Designing a minibinder against CheA from Piscirickettsia

The target was the chemotaxis protein CheA, or possibly one domain of it: MNLEQDDLPYFRGECDDLINELTQSVDLLAENPKDSDTINSMFRAIHTLKGNAKIAGSVELENLCSLIEDVLEAFRQGKLEPNQKLLQLANLSIDGLKKMLDELYELKEADSAHPKLIAALRFVVQR

The starting design was a minibinder of 72 residues: SSGLSPSERQKRLDKAYKRIDKAEDKIVAAAKKEIADKKKKNGGISKKEEDKIWKNADEKAEKVYDAIMAKQ

Here is the predicted structure of the unmutated complex.
């Protein structure tokens, strides 16, 4: 991780806020799957988190963020429609982000997301 | 085999992931073809029928992942 020790609490605070926003947005999207404002807000949140991953030097966090961003872009373009299964995948992806952030905070680096999660996201994006 | 070096094990995993990607490409292509064929034959496809085709494709992709990774 490329962050100085003094910067870590601010990094974690911003990332936690972005995670909370994503979590709330999945709940909103479950009620209104075609809510373009919520989808756009999620896209911006994940894009910011990907930028934070780049600053921290975490390739693994950046890679997971990129896959989530691709799914959200497919929602924006109408290539995918949010449904219960895709929103469950979104929740699993948010759990993966949380775990990676905890690892970065505690261990100064994160392992890749669970390979089955990565495969599921890649499969959805290829549709 | 269990006698592989860490570098050799990573190369085998990379090949396994490439095989998964190729299999998933084929599964996606087959699902898209099934949808297109039904649209042509029946003059359209219902949302329920399209969703079932993608559900079946999702299940196939998961099974392929599990089968390939079980050999690693």
């Amino acid at each position: 991780m490329n962050l100085e020790q003094d910067d870590l609490p601010y990094f974690r605070g911003e990332c936690d806020d972005l995670i909370n926003e994503l979590t709330q947005s999945v709940d909103l999207l479950a009620e209104n799957p075609k809510d373009s404002d919520t989808i756009n807000s999620m896209f911006r949140a994940i894009h910011t988190l990907k930028g934070n991953a780049k600053i921290a030097g975490s390739v693994e966090l950046e890679n997971l963020c990129s896959l989530i961003e691709d799914v959200l872009e497919a929602f924006r373009q109408g290539k995918l429609e949010p449904n219960q299964k895709l929103l469950q995948l979104a929740n699993l992806s948010i759990d993966g982000l949380k775990k990676m952030l905890d690892e970065l905070y505690e261990l100064k680096e994160a392992d890749s997301a669970h390979p089955k999660l990565i495969a599921a996201l890649r499969f959805v994006v290829q549709r | 085999s269990s006698g592989l070096s860490p570098s050799e094990r990573q190369k085998r995993l990379d090949k396994a992931y490439k095989r998964i990607d190729k299999a998933e490409d084929k599964i996606v292509a087959a699902a898209k073809k099934e949808i297109a064929d039904k649209k042509k034959k029946n003059g359209g496809i219902s949302k329920k029928e399209e969703d079932k085709i993608w559900k079946n494709a999702d299940e196939k992709a998961e099974k392929v992942y599990d089968a390939i990774m079980a050999k690693q």

The design laid two helices against a mostly helical site. The binder's E24, I27, V28 and A61 gathered around the target's F123, while its Y65 lay against P115, K116 and A119. Charged binder residues paired with the target's E81, K85, K116 and R127. Nothing here was measured, and both the structures and the outcomes came from computer prediction. As we go, mutations are always in the binder, and residues numbered above 72 always belong to the target.

We began with E to K at position 24 and Y to F at position 65. E24 had rested on F123, and Y65 had hydrogen-bonded to the K116 backbone. This variant's affinity was estimated to be lower than that of the starting design, which remained the current lead. No reliable pose emerged. Losing the tyrosine hydroxyl may have hurt, as may putting a positive charge near the target's R122.

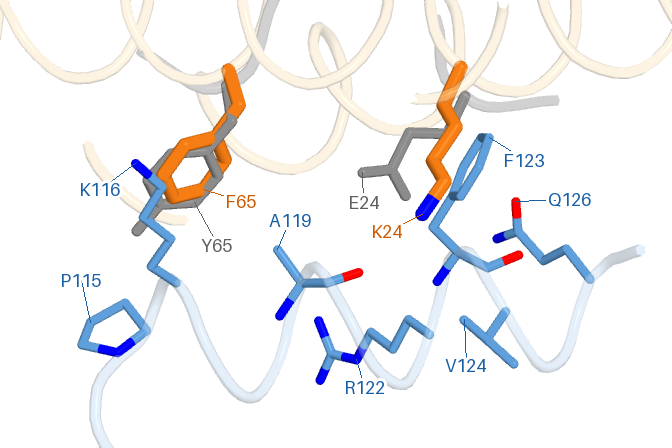
Positions 24 (E to K) and 65 (Y to F) are overlaid on the earlier pose near K116, R122 and F123, with old side chains gray, new ones orange and target residues blue. Throughout, dashed lines are the polar contacts of just the one model drawn; the text goes by what most predictions agree on, which may be fewer bonds.

Next came I to F at position 27 and D to Y at position 58. I27 had touched F123, and D58 had formed salt bridges with K85 and R127. Following these mutations, the binder was predicted to bind more weakly. Its placement was uncertain, so we could not tell which ring was the problem.

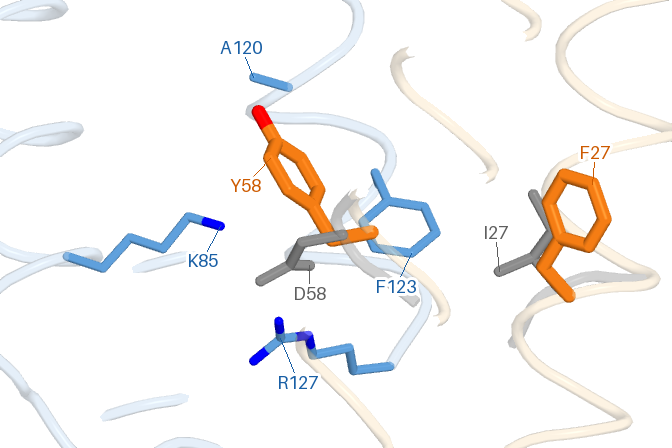
Positions 27 (I to F) and 58 (D to Y) are overlaid on the earlier pose near K85, F123 and R127.

Then we had A to L at position 61 and Y to L at position 65. A61 had sat against F123, and Y65 along P115, K116 and A119. With both leucines in place, contact with the target was expected to weaken. Again there was no dependable pose. Leucine may have crowded F123 at one position or poorly replaced the tyrosine's ring and hydroxyl at the other.

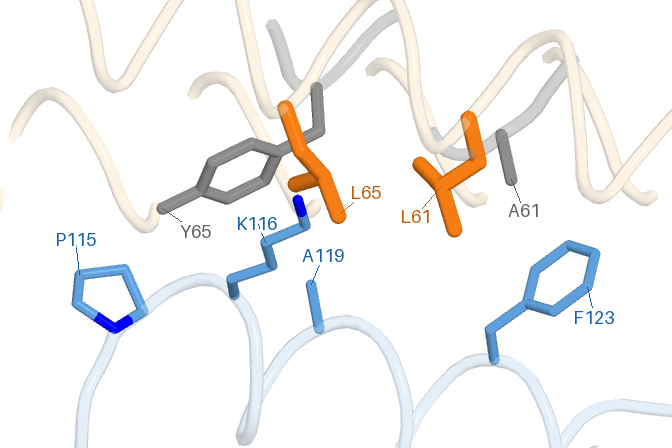
Positions 61 (A to L) and 65 (Y to L) are shown with P115, K116, A119 and F123.

Another variant combined V to A at position 28 with K to H at position 32. V28 had leaned on F123 and Q126, while K32 only grazed Q126 and R127. Introducing the pair raised predicted binding greatly, and this became the current lead. A28 kept the Q126 contact, H32 hydrogen-bonded to the Q126 backbone and lay against R127, and the binder's A57 now reached F123. The smaller alanine may have let the helices settle closer while histidine secured the edge, though neither mutation was tested alone.

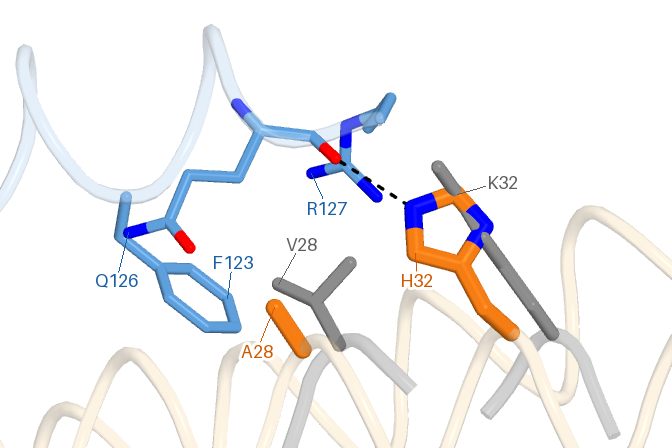
Positions 28 (V to A) and 32 (K to H) are shown with F123, Q126 and R127.

On that lead came E to K at position 24 and A to Q at position 28. E24 had been touching A119 and F123 and forming a salt bridge with R122, and A28 had met Q126. The result was a binder modelled to grip less firmly than the current lead. It took a different pose, with K24 by the target's H47 and E69, and Q28 by the target's R44 and T48. Presumably the reversed charge, the added bulk or both no longer suited the original site.

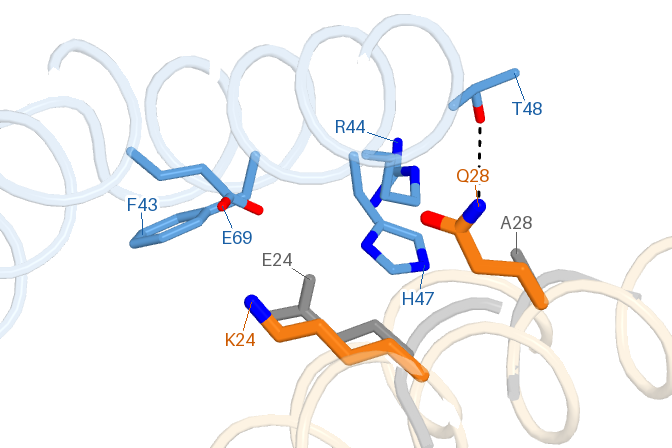
Positions 24 (E to K) and 28 (A to Q) are shown with the old binder laid onto the new pose, near the target's R44, H47, T48 and E69.

We moved to A to I at position 57 and D to H at position 58. A57 had touched F123, and D58 had lain on K85 and paired with R127. Affinity was estimated to be far below that of the current lead. The binder found no convincing placement. A branched side chain may not have fitted beside F123, and histidine also gave up the negative charge.

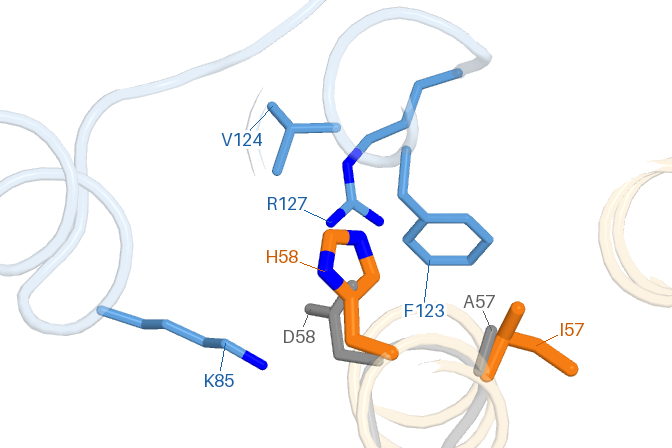
Positions 57 (A to I) and 58 (D to H) are overlaid on the earlier pose near K85, F123 and R127.

Then came E to K at position 24 with K to R at position 47. These residues had formed salt bridges with R122 and E81, respectively. After the changes, the binder was predicted to bind much more weakly, with no trustworthy pose. Arginine preserved the charge at 47, so the likelier cause was lysine facing the positive R122.

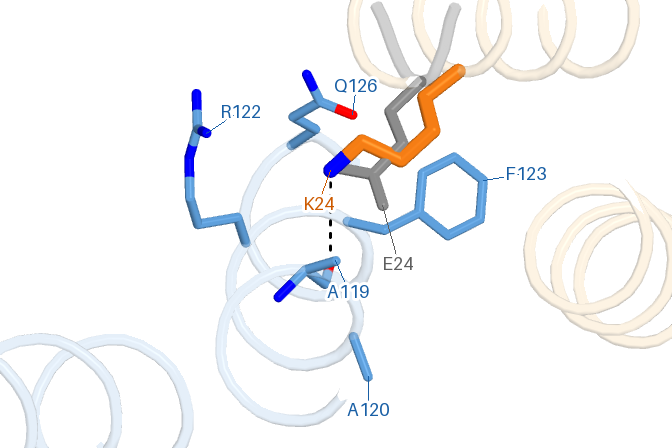
Position 24 (E to K) is shown with A119, R122 and F123.

The next pair was E to F at position 24 and A to V at position 57, where both old residues had contacted F123. When these were applied, contact with the target was expected to weaken sharply. Both new side chains still touched F123, but the R122 salt bridge was gone. The binder's I27 also lost F123, A28 lost Q126, and H32 lost its hydrogen bond. The extra bulk probably held the first helix away from the target.

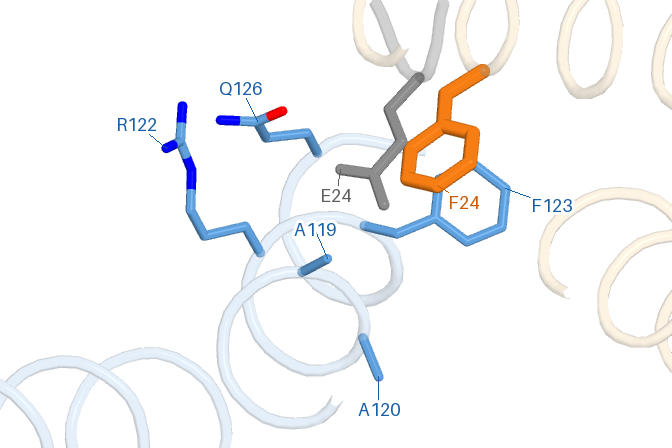
Position 24 (E to F) is shown with A119, R122, F123 and Q126.

Now take V to A at position 64 and D to S at position 66. V64 had made no consistent target contact, and D66 had paired with K116. Introducing them raised computed binding, and the variant became the current lead. Neither new residue steadily touched the target. The binder's D21 gained a backbone hydrogen bond with R122, while salt bridges from K47 to E81 and from E62 to K116 disappeared. These contacts did not readily explain the gain.

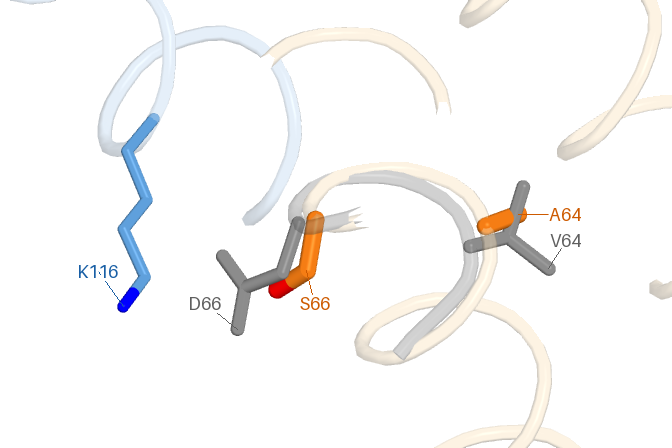
Positions 64 (V to A) and 66 (D to S) are shown with K116.

From there we tried I to E at position 20 and W to Q at position 54. I20 had only brushed A119, and W54 had lain against R127. This gave a binder predicted to hold on far less firmly, and its pose was unresolved. Glutamine could not offer arginine the broad aromatic face of tryptophan, and a charge at 20 may have disturbed the binder's own packing.

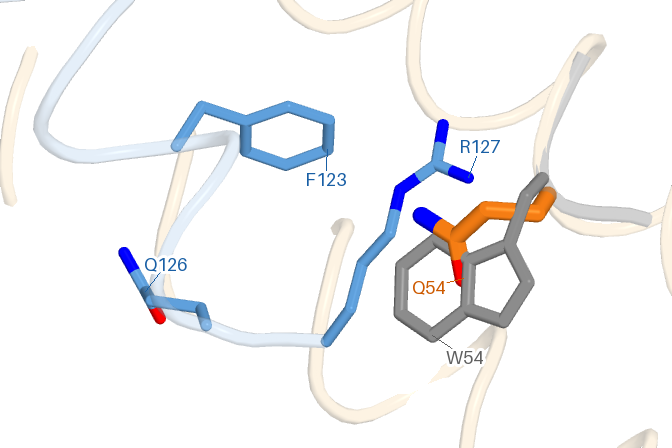
Position 54 (W to Q) is overlaid on the earlier pose near F123, Q126 and R127.

Next were A to M at position 28 and D to W at position 58. A28 had touched Q126, and D58 had paired with K85 and R127. The estimated affinity was much lower than the current lead's. No clear pose formed, and either large side chain could have been too much for the space available.

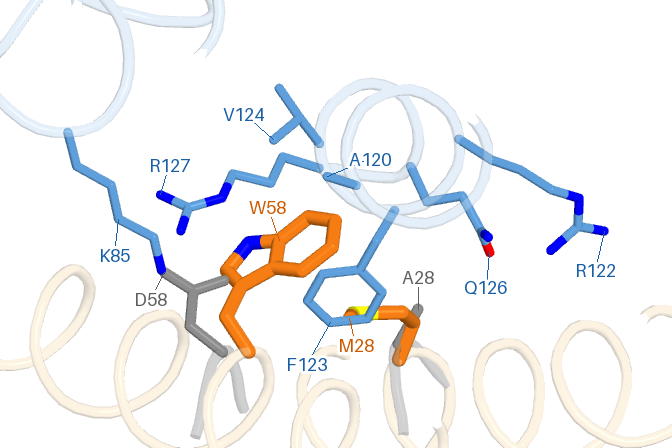
Positions 28 (A to M) and 58 (D to W) are overlaid on the earlier pose near K85, F123, Q126 and R127.

Then came D to E at position 21 and D to F at position 58. D21 had engaged R122 through packing, a salt bridge and a backbone hydrogen bond, and D58 had paired with K85 and R127. Following these mutations, the binder was predicted to bind more strongly, making it the current lead. E21 simply rested on R122, while F58 nestled among K85, A120, F123 and V124. Elsewhere in the binder, D51 paired with R127, K47 regained E81, and W54 reached F123. Phenylalanine plausibly filled a largely nonpolar patch, although it was not tested alone. Tyrosine, histidine and tryptophan may have been too polar or too large there, or been undone by their partner mutations.

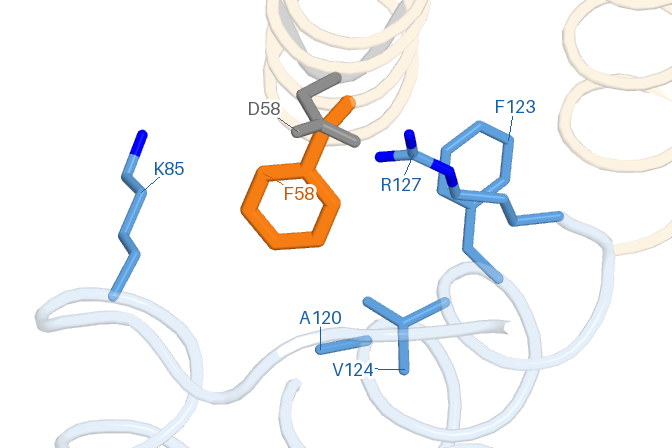
Position 58 (D to F) is shown with K85, A120, F123, V124 and R127.

On this lead we tried E to Q at position 24 and K to R at position 47. E24 had paired with R122, and K47 with E81, close to the like-charged R127. With both applied, contact with the target was expected to weaken. Q24 kept F123 and hydrogen-bonded to the A119 backbone, and R47 kept E81 and added a hydrogen bond to the G78 backbone. The binder's E21 picked up a salt bridge with R122, but its D25 lost R122 and Q126. The new bonds apparently did not make up for the missing charge at 24 and the lost D25 contacts.

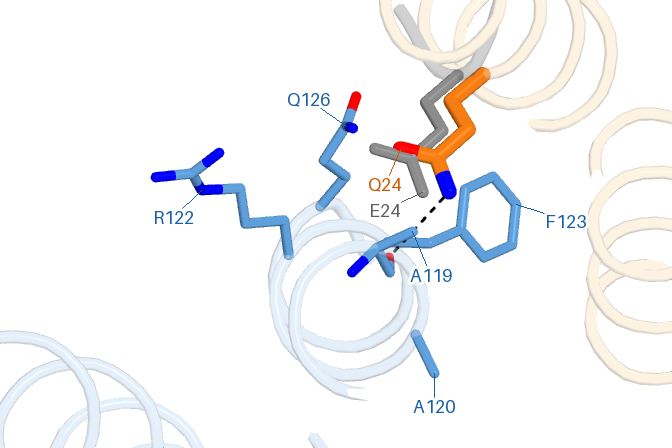
Position 24 (E to Q) is shown with A119, R122, F123 and Q126.

Another variant carried E to A at position 21 and E to D at position 24. Both glutamates had contacted R122, and E24 also A119 and F123. Introducing these shorter residues lowered predicted binding substantially. A21 hardly reached R122, and D24 kept the salt bridge but lost A119 and F123. The pose shifted, bringing the first helix against the target's V59 and E60 and parting F58 from F123. Charge alone seemed insufficient, so length probably mattered at one or both positions.

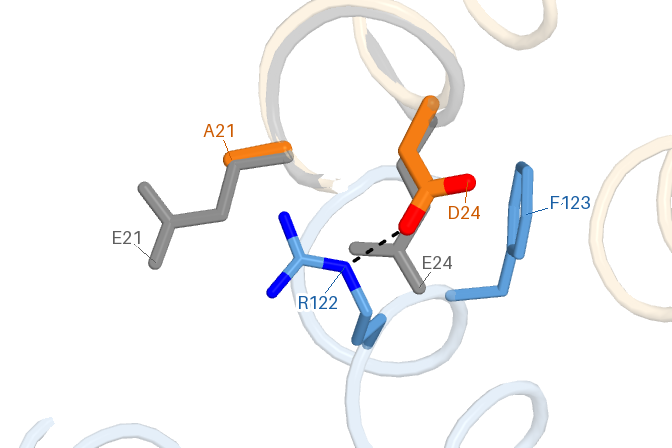
Positions 21 (E to A) and 24 (E to D) are shown with the old binder laid onto the new pose, near R122 and F123.

We then had A to R at position 28 and E to R at position 59. A28 had met Q126, while E59 had no lasting target contact. The resulting binder was modelled to grip far less firmly, without a well-defined pose. Arginine was probably too large at 28, and both mutations added positive charge against an already basic site.

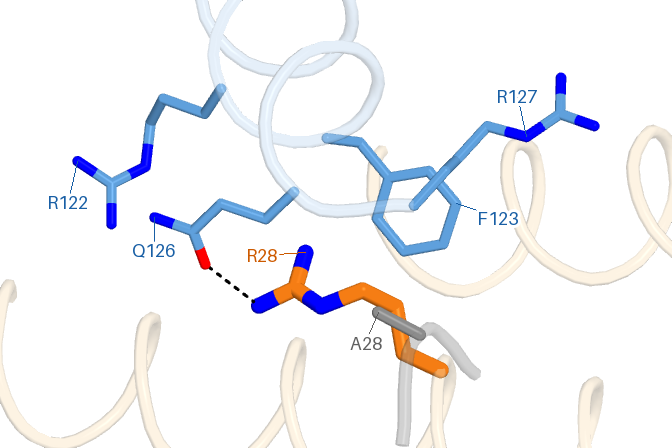
Position 28 (A to R) is shown with R122, F123, Q126 and R127.

Then came E to K at position 24 with E to D at position 50. E24 had paired with R122, and E50 had only skimmed R127. This variant's affinity was estimated to be far lower than the current lead's, and it could not be placed reliably. The change at 50 was mild, which again pointed to repulsion between K24 and R122.

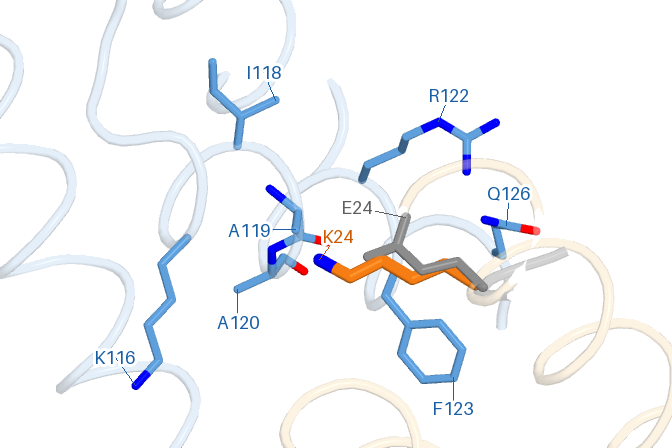
Position 24 (E to K) is overlaid on the earlier pose near A119, R122 and F123.

The best design overall therefore carried V to A at position 28, K to H at 32, V to A at 64, D to S at 66, D to E at 21 and D to F at 58. It was predicted to bind far better than the start, with a confidently modelled interface.

Its sequence was: SSGLSPSERQKRLDKAYKRIEKAEDKIAAAAHKEIADKKKKNGGISKKEEDKIWKNAFEKAEKAYSAIMAKQ

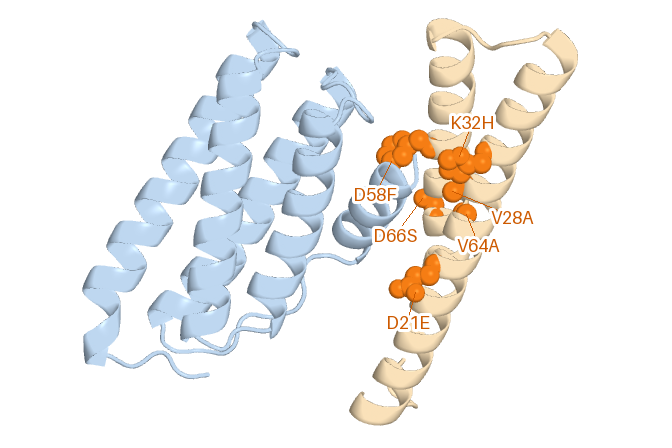
The whole final complex shows the target in pale blue, the binder in pale orange and the side chains that differ from the start as orange spheres.

So what did this target want? The predictions favored a close nonpolar fit around its F123, supplied by the binder's I27, W54 and F58, with small alanines at 57 and 61. They favored alanine at 28 against Q126, together with histidine at 32 bonding to that residue's backbone, and tyrosine at 65 along P115, K116 and A119. Around this core, they favored acidic binder residues facing basic target ones, with E24 and D25 at R122, D51 at R127 and E62 at K85. Glutamate at 24 seemed to offer both the charge and the reach, whereas the salt bridges to K116 proved dispensable in the models. Remembering that mutations always came in pairs, the predictions argued against replacing E24, especially with lysine, against adding bulk at 27, 28, 57 or 61, and against giving up W54 or Y65.